# An antibody Fv against an archaeal DUF4258 protein, swap by swap

The target is a DUF4258 domain-containing protein from Archaea, and the binder is an antibody Fv. The structures and binding effects described here may be plausible, but all are computed and none is measured.

Target sequence: MTIDRVEVSHTAAEKADRYLSPAQLETVLREHTGYVCRRTSPNHDNLYPDNEFTLRGEFYGLSLDIVFAVESDRVAVITQMSQHSDSLRGQFYEYVGDTAEDAITHARL

Starting design: VH: QVQLVQSGAEVKKPGASVKVSCKASGYALPFENMHWVRQAPGQGLEWMGYINMDSGSTKYNEKFRGKATMTSDTSASTAYMELSSLRSDDTAVYYCARTEKTQSGFAYWGQGTTVTVSS VL: DIVMTQSPSTLSASVGDRVTITCKASQDIFNDLAWYQQKPGKAPKLLISDASSLQSGVPSRFSGSGSGTEFTLTISSLQPDDFATYFCQQDDSAPYTFGQGTKLEIK

Predicted complex (target, then binder):
């Protein structure tokens, strides 16, 4: 399943001085692999949107977490940040796949 | 390393304008945003906005839109911030600041420029 | 705008004490939280980026933790050089707001 449209938020775009440009973010979402998960925090009862995912990986020499949402006609990049904090493999995260396309498949099921 | 050197202290009367400069020097970094931060006497820090040093594109905190005008001289690696129609509550230290690649926060700060507005 | 609320506003402590300062964001800022130290007449100094990443040259007695909306700066054994004002800042989305500051004073 291919990604039709990628939209980069102002938040993610404004961080290009620290991380990736909007064009690089789009390329990552379309073409790169990593570790894709969604947050399922049972202690916070639906605090996190069901359609929000994190792609963790190495992109353009940077170790990043890219947060994106799957929407009916697009993928929306919400933010980008350094990989440094939580393990994305713990009890509060669900492994989804290796690509943003895997997140689209997961969200549409 | 990157150093940010600001222009000297200014004393102004109400109604005047002031233009603060911030020159980046040291080893070259990719042209990026220069941020401006205000600190009134005895108060906390307020982000004022940024200018992209390469393109000249700006983003302002709405609180300072119309008060502050940010410009740059890319060939001189210098950013400017002009404050117009000064009032006594514009008395503050004004800092320029920059991020470092791959991390949050402002890793580089100018020494600050004290602007005093008094009648 | 994202409101950053620090607590306490003033903290009195002695050399050798363990000190904890908290910062609460009004919405999820992920890990886009920085901690600064500021001494009178000086520019702020970045201590911690990305909530928990210690800056080069900052003593290991400083540590940061948290994600989402609640964050903590800890000084494990307070030294005389640590008496200063501390600020948190979110830089997840503009305007990039600061907490109101915590003044750490000698007891």
């Amino acid at each position: 399943m291919t990604i039709d449209r990628v939209e980069v938020s102002h938040t993610a775009a404004e961080k290009a001085d620290r991380y990736l440009s909007p064009a690089q973010l789009e390329t990552v979402l379309r073409e790169h692999t990593g570790y894709v998960c969604r947050r399922t925090s049972p202690n916070h009862d639906n605090l996190y949107p069901d359609n929000e995912f994190t792609l963790r990986g190495e992109f353009y020499g940077l170790s990043l977490d890219i947060v994106f949402a799957v929407e009916s006609d697009r993928v929306a990049v919400i933010t980008q940040m350094s990989q440094h904090s939580d393990s994305l493999r713990g009890q509060f995260y669900e492994y989804v796949g290796d690509t943003a396309e895997d997140a689209i498949t997961h969200a549409r099921l | 390393q990157v150093q940010l050197v600001q222009s000297g202290a200014e004393v102004k009367k109400p109604g005047a304008s002031v233009k603060v400069s911030c020159k980046a020097s040291g080893y070259a970094l990719p042209f990026e945003n220069m941020h401006w931060v205000r600190q009134a006497p005895g108060q906390g820090l307020e982000w004022m906005g940024y200018i992209n040093m390469d393109s000249g594109s700006t983003k302002y905190n709405e609180k300072f839109r119309g008060k502050a005008t940010m410009t740059s001289d890319t060939s001189a690696s210098t950013a400017y911030m002009e404050l117009s129609s000064l009032r006594s509550d514009d008395t503050a230290v004004y800092y320029c600041a920059r991020t470092e690649k791959t991390q949050s926060g402002f890793a580089y700060w100018g020494q600050g420029t004290t602007v005093t507005v008094s009648s | 705008d994202i409101v950053m609320t620090q607590s306490p506003s003033t903290l009195s402590a002695s050399v050798g004490d363990r000190v904890t300062i908290t910062c609460k964001a009004s919405q999820d800022i992920f890990n886009d939280l920085a901690w600064y130290q500021q001494k009178p007449g000086k520019a702020p100094k970045l201590l911690i980026s990305d909530a928990s990443s210690l800056q080069s040259g900052v003593p290991s007695r400083f540590s940061g933790s948290g994600s989402g909306t609640e964050f903590t700066l800890t000084i494990s054994s307070l030294q005389p050089d640590d008496f200063a004002t501390y600020f948190c800042q979110q830089d997840d989305s503009a305007p990039y707001t600061f907490g109101q500051g915590t003044k750490l004073e000698i007891k």

Binder residues carry H: for the heavy chain or L: for the light chain, numbered sequentially along each chain rather than by an antibody scheme. Residues without a prefix, such as histidine H84 and leucine L62, belong to the target.

The starting design sits over a target helix rich in charged residues. H:K59 and L:Y96 meet E14, while L:D32 and L:D92 form salt bridges with K15. H:N33 and H:T99 hydrogen-bond to D17, with the acidic H:E32 nearby. R18 pairs with L:D91 and lies against CDR-H3, the third binding loop of the heavy chain. Beside the helix, L:F30 rests on the strand residues V67, T79 and M81. Each candidate is compared with the incumbent, the best design so far.

Candidate 1. When L:D50F/L:S52T is applied, binding to the target is predicted to weaken. L:D50 hydrogen-bonds to Y19 and S82, whereas L:S52 has no lasting contact. The variant cannot be placed reliably, so its contacts are unknown. Phenylalanine cannot replace those hydrogen bonds, a plausible cost, although neither swap is tested alone. The starting design remains the incumbent.

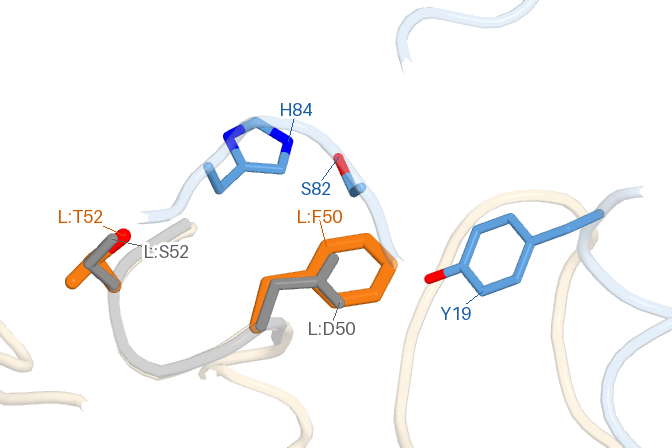
L:D50F/L:S52T is shown near Y19, S82 and H84, with old side chains gray, new ones orange and target residues blue. Dashes in these pictures mark polar contacts in a single prediction; the description keeps to bonds found in a majority of the models.

Candidate 2. With H:N33G/L:F30P/L:S53H, predicted binding gets worse, and the swaps are dropped. In the incumbent, H:N33 bonds to D17, L:F30 covers the strands and L:S53 only grazes H84. No dependable arrangement emerges for the variant. Losing an amide and an aromatic ring could hurt, and both glycine and proline can change a loop's shape.

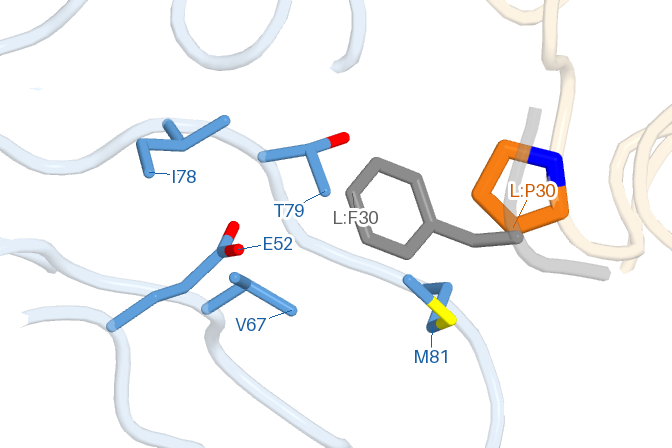
L:F30P is shown beside E52, V67, I78, T79 and M81.

Candidate 3. In the model, H:E32K leaves the binder about as sticky toward the target as before. The glutamate sits close to the similarly charged D17, and the lysine finds no steady partner. Removing that apparent repulsion seems insufficient by itself, and the incumbent stays.

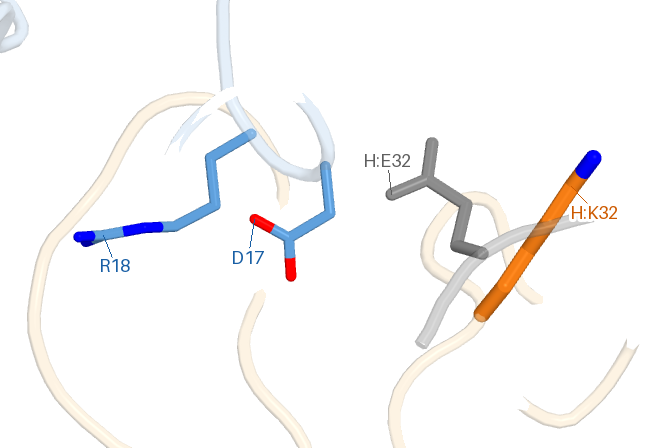
H:E32K is shown near D17 and R18.

Candidate 4. The modelled interaction of the H:E32K/L:D91N variant gains strength over the incumbent. This time H:K32 lies against D17. L:N91 gives up the salt bridge to R18 but keeps its backbone hydrogen bond, and R18 gains a salt bridge from L:D32 and a backbone bond from H:Q103. Since H:E32K alone changes little, the gain presumably needs L:D91N, either for its own effect or in combination. Both swaps are carried forward.

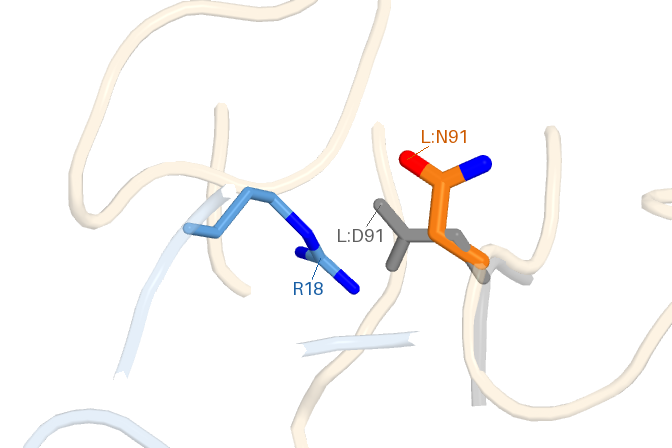
L:D91N is shown with R18.

Candidate 5. If H:T102G/L:N91D/L:D92Y is engineered into this binder, the target is expected to find it a tighter partner. H:G102 loses the threonine's contacts with Y19, L62 and S82 but keeps the backbone-to-backbone bond with R18, which needs no side chain. L:D91 restores its salt bridge to R18. L:Y92 trades a salt bridge with K15 and a hydrogen bond to T79 for packing against T11 and T79.

Elsewhere, H:H35 and H:T99 gain bonds to D17, while H:T99 and H:K101 stop resting on R18. A slimmer CDR-H3 and a broader light-chain surface may help the helix settle, but the contributions cannot be separated. All three swaps join H:E32K in the new incumbent.

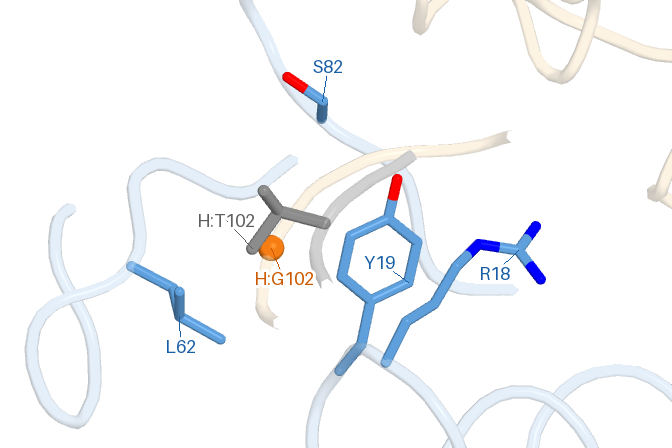
H:T102G is shown among R18, Y19, L62 and S82.

Candidate 6. When H:S104Y/L:A94K/L:Y96T is applied, binding is predicted to weaken sharply. H:S104 only brushes R18 and Y19, L:A94 just reaches E14, and L:Y96 hydrogen-bonds to E14. The variant's position is too uncertain to read. Larger residues may crowd the helix, and threonine is probably too short to replace the tyrosine's bond. None of the swaps is kept.

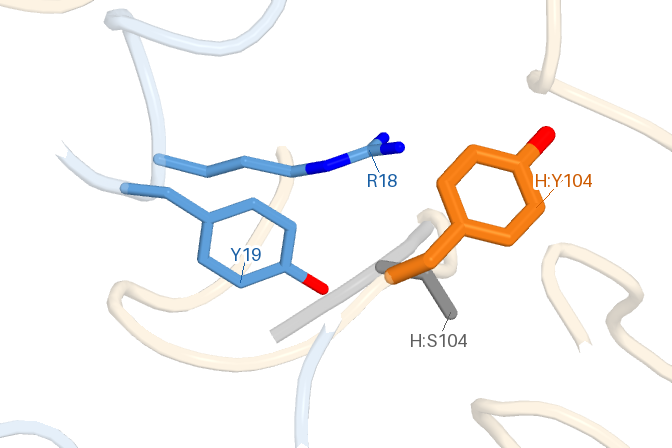
H:S104Y is shown next to R18 and Y19.

Candidate 7. When it comes to L:F30R/L:Y92T, computed binding stays about where it was. L:R30 still lies on T79 and M81 and adds a salt bridge to E52. However, L:T92 only skims T11 and K15, and L:N31 leaves M81. The new charge pair may offset the lost packing. The incumbent is retained.

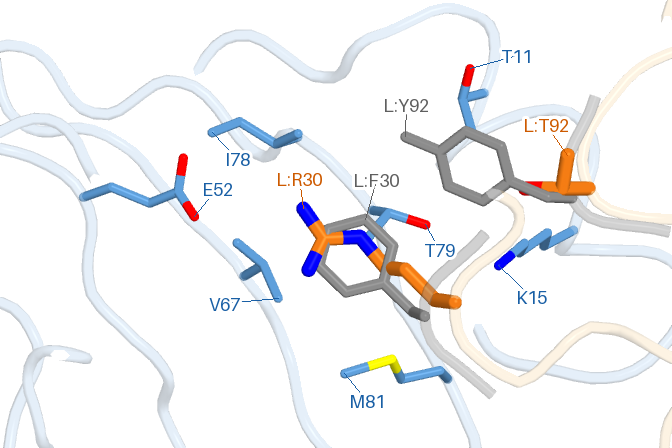
L:F30R/L:Y92T is shown with T11, K15, E52, T79 and M81.

Candidate 8. By prediction, L:D91Q renders the binder neither noticeably more nor less sticky, and it is not adopted. Glutamine keeps the backbone bond to R18 but loses the salt bridge and packing. H:T99 moves against R18, and H:H35 releases D17. As in candidate 4, a negative charge at this position appears dispensable, perhaps because L:D32 also pairs with R18.

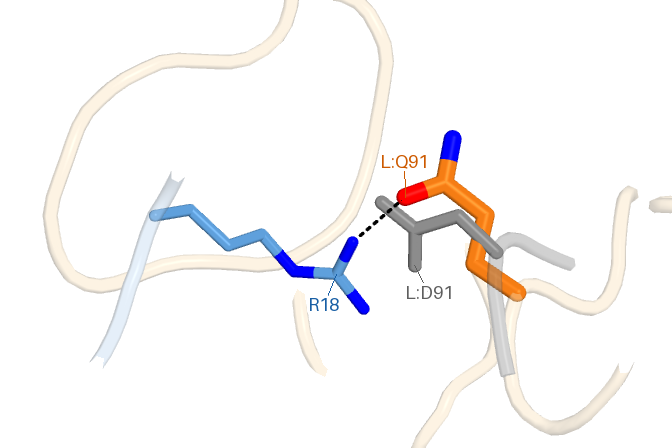
L:D91Q is shown beside R18.

Candidate 9. The modelled interaction of the L:N31S/L:S52A variant roughly keeps the strength of the incumbent. L:S31 leans on H84, whereas the asparagine touches M81 and bonds to the backbone of S82. L:A52 loses a faint contact with H84, and the bridge from L:D32 to R18 also goes. The contacts do not explain why these losses cost so little. The incumbent stands.

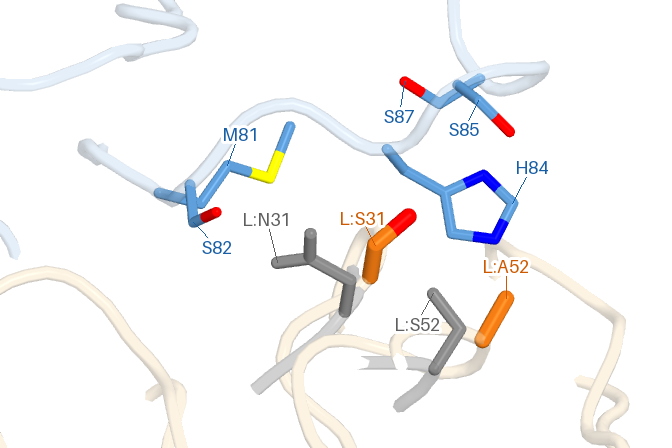
L:N31S/L:S52A is shown near M81, S82, H84 and S85.

Candidate 10. If H:F31R/H:G102Y/L:S52R is built in, the target is expected to find the binder a far looser partner. In the incumbent, H:F31 covers A16, D17 and R18, H:G102 bonds to the R18 backbone, and L:S52 grazes H84. There is no trustworthy model of the new complex. Tyrosine may obstruct the close backbone approach, or H:R31 may repel R18. The swaps are discarded.

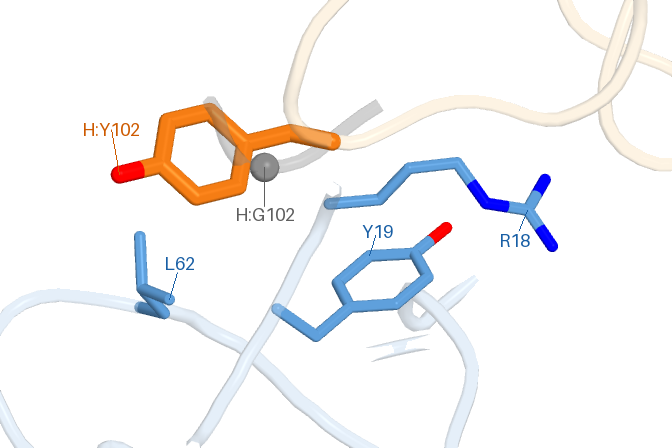
H:G102Y is shown with R18, Y19 and L62.

Candidate 11. When H:S104E/L:Y92L/L:A94Y is applied, the predicted hold on the target weakens. Where serine makes only light contact, H:E104 forms salt bridges with K15 and R18. L:L92 stays on T79 and makes a backbone bond to T11, and L:Y94 presses against E14. Meanwhile, H:N33 and H:H35 lose bonds to D17, and H:K59 stops packing against E14. The larger side chains may shift the helix away from its existing partners, so attractive new contacts need not add up to a gain. The incumbent is unchanged.

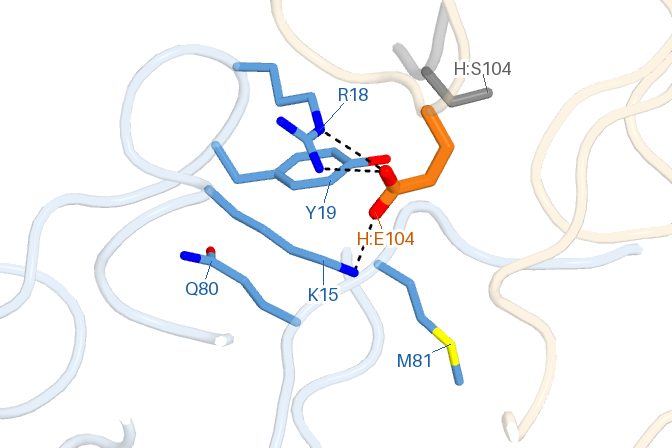
H:S104E is shown among K15, R18, Y19, Q80 and M81.

Candidate 12. With H:N33D, predicted binding stays roughly level. The aspartate still lies against D17 and makes a backbone hydrogen bond to it, but brings like charges together. H:T99 and H:K101 gain packing on R18, while H:H35 loses D17 and L:D32 loses R18. These shifts may cancel, and the swap is not kept.

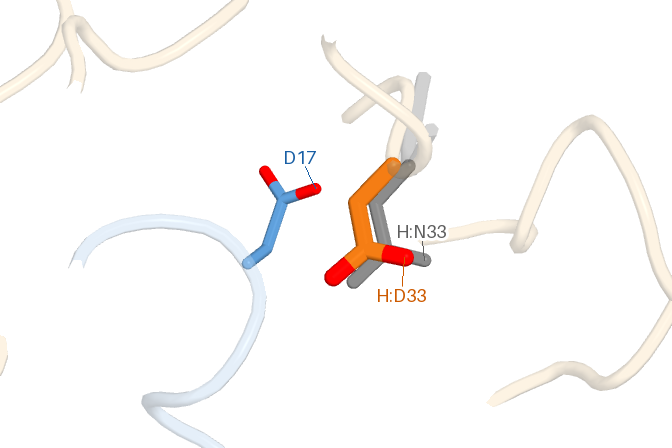
H:N33D is shown next to D17.

Candidate 13. In the model, H:N33H/H:G102I/L:Y96H renders the binder much less sticky. The original residues hydrogen-bond to D17, R18 and E14 respectively, so the swaps touch sites all along the helix. With no credible placement of the variant, altered bond geometry at the histidines and crowding by isoleucine remain guesses. The incumbent holds.

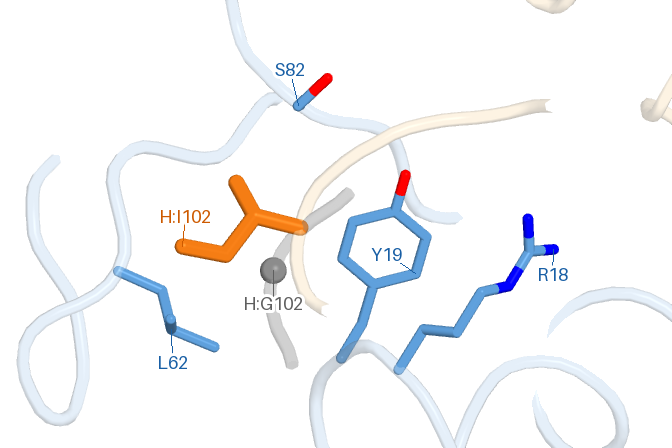
H:G102I is shown near R18, Y19, L62 and S82.

Candidate 14. The computed interaction of the H:F31Y/H:G102M/H:Q103E variant loses strength against the incumbent. H:M102 reaches Y19, L62 and L64 but lacks the glycine's bond to R18, although H:E103 makes a backbone bond there. H:Y31 keeps only a glancing contact with D17, and L:D32 loses its bridge to R18. The added hydrophobic contact may not repay a disturbed fit on the helix. The swaps are set aside.

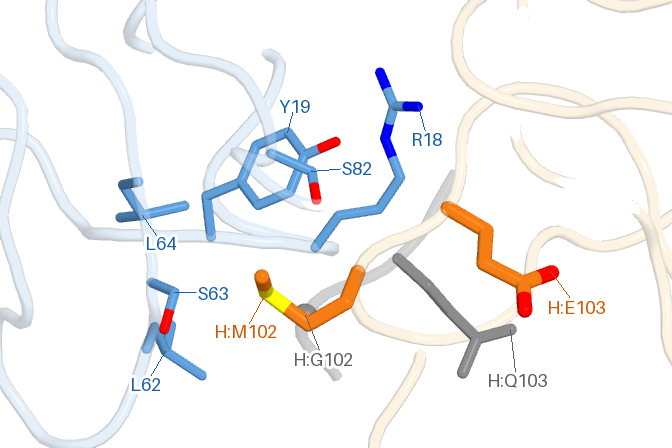
H:G102M/H:Q103E is shown with R18, Y19, L62, L64 and S82.

Candidate 15. If H:G102I/L:Y92N is introduced, the binder is predicted to become a far looser partner, and neither swap is kept. The backbone bond to R18 and the packing on T11 and T79 are at stake, but the new contacts cannot be determined. Every candidate that replaces H:G102 with something bulky has fared worse. This suggests limited room, though other swaps always accompany the change.

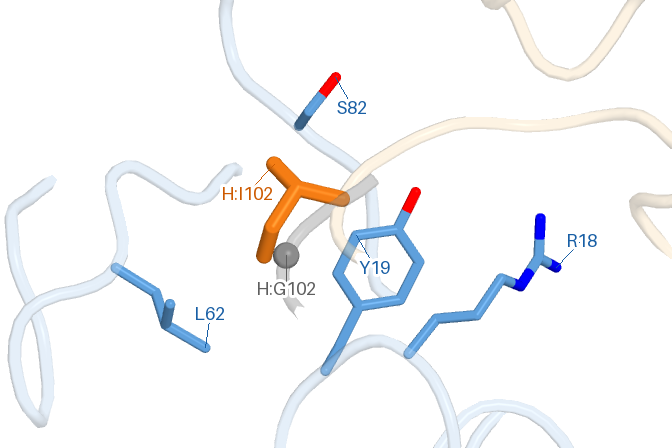
H:G102I is shown alongside R18, Y19, L62 and S82.

Candidate 16. When H:F31T is applied, binding is predicted to strengthen. Threonine gives up A16 but stays against D17 and R18. Earlier hydrogen bonds to D17 from H:N33, H:H35 and H:T99 give way to one from the H:K32 backbone and one from H:K101 to the D17 backbone. H:T99 now rests on R18. This swap is isolated and earns the credit, possibly because a smaller side chain lets the heavy-chain loops reseat. It is carried forward.

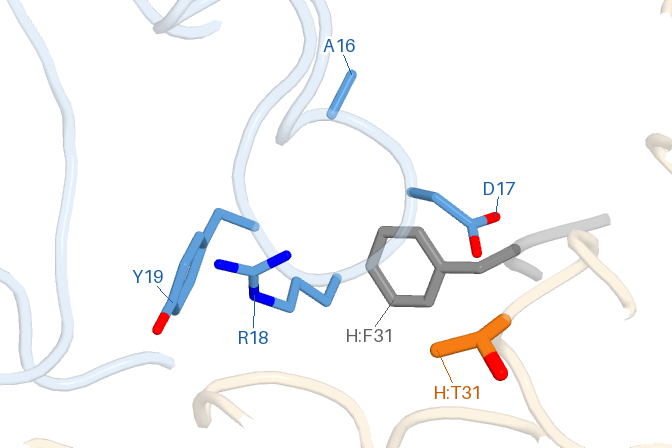
H:F31T is shown beside A16, D17, R18 and Y19.

Candidate 17. When it comes to L:F30V/L:N31I/L:Y92W, modelled binding gets worse. L:F30 spans V67, I78, T79 and M81, whereas valine reaches only M81 and H84. L:I31 loses the bond to the S82 backbone, and L:W92 exchanges T11 for M81 while keeping T79. Links from L:D32 to R18 and L:D50 to Y19 also disappear. Poorer strand coverage and lost polar contacts could both contribute. The incumbent remains.

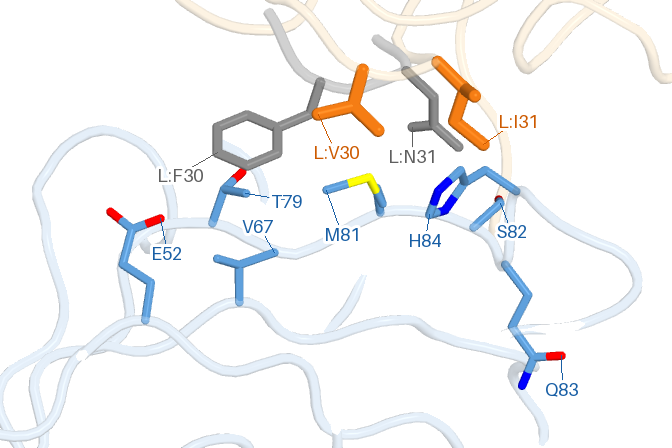
L:F30V/L:N31I is shown with V67, T79, M81, S82 and H84.

Candidate 18. By prediction, L:F30Y leaves the binder about as sticky as it was. Tyrosine covers the same strand residues and adds a hydrogen bond to E52. That bond may merely repay the cost of taking polar groups out of water. The swap is not adopted.

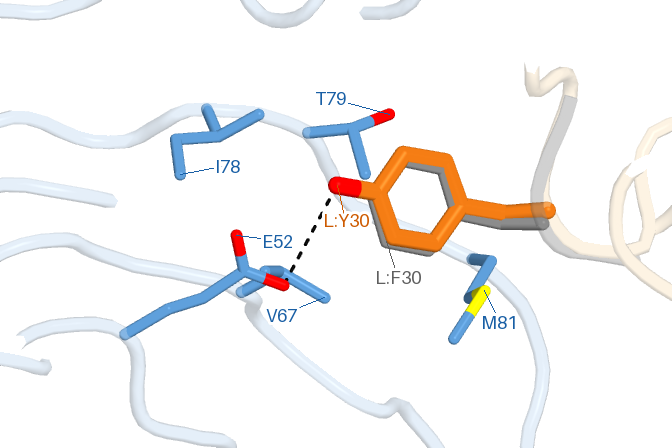
L:F30Y is shown near E52, V67, I78, T79 and M81.

The best design overall is candidate 16, which differs from the start by H:F31T/H:E32K/H:T102G/L:D92Y. It is predicted to bind far better than the starting design, with moderate confidence in the modelled interface.

Final design: VH: QVQLVQSGAEVKKPGASVKVSCKASGYALPTKNMHWVRQAPGQGLEWMGYINMDSGSTKYNEKFRGKATMTSDTSASTAYMELSSLRSDDTAVYYCARTEKGQSGFAYWGQGTTVTVSS VL: DIVMTQSPSTLSASVGDRVTITCKASQDIFNDLAWYQQKPGKAPKLLISDASSLQSGVPSRFSGSGSGTEFTLTISSLQPDDFATYFCQQDYSAPYTFGQGTKLEIK

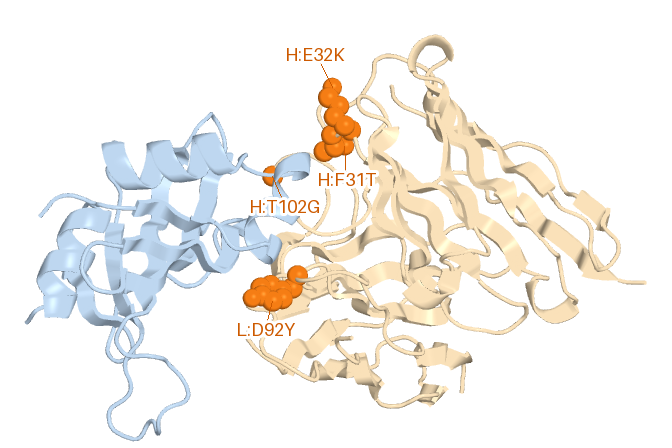
The whole final complex is shown with the target pale blue, the binder pale orange and the side chains that differ from the start as orange spheres.

The predictions favor a binder that fits closely around the target's helix, often through backbone hydrogen bonds to D17 and R18. Small residues, H:T31 and H:G102, suit this approach, and H:K32 accompanies them without helping when tested alone. The favored design keeps polar partners nearby: L:Y96 for E14, the acidic L:D32 for K15 and R18, and L:D50 for Y19. L:D91 can give way to an amide that preserves its backbone bond.

On the strands, the predictions favor broad side chains: phenylalanine or tyrosine at L:30 over V67, I78, T79 and M81, and tyrosine at L:92 against T11 and T79. On the evidence of combined swaps, they disfavor bulk at H:102, enlarging H:104 and L:94 together, valine or proline at L:30, and replacing L:D50 or L:Y96. An extra salt bridge or hydrogen bond appears to matter less than preserving the fit along the helix.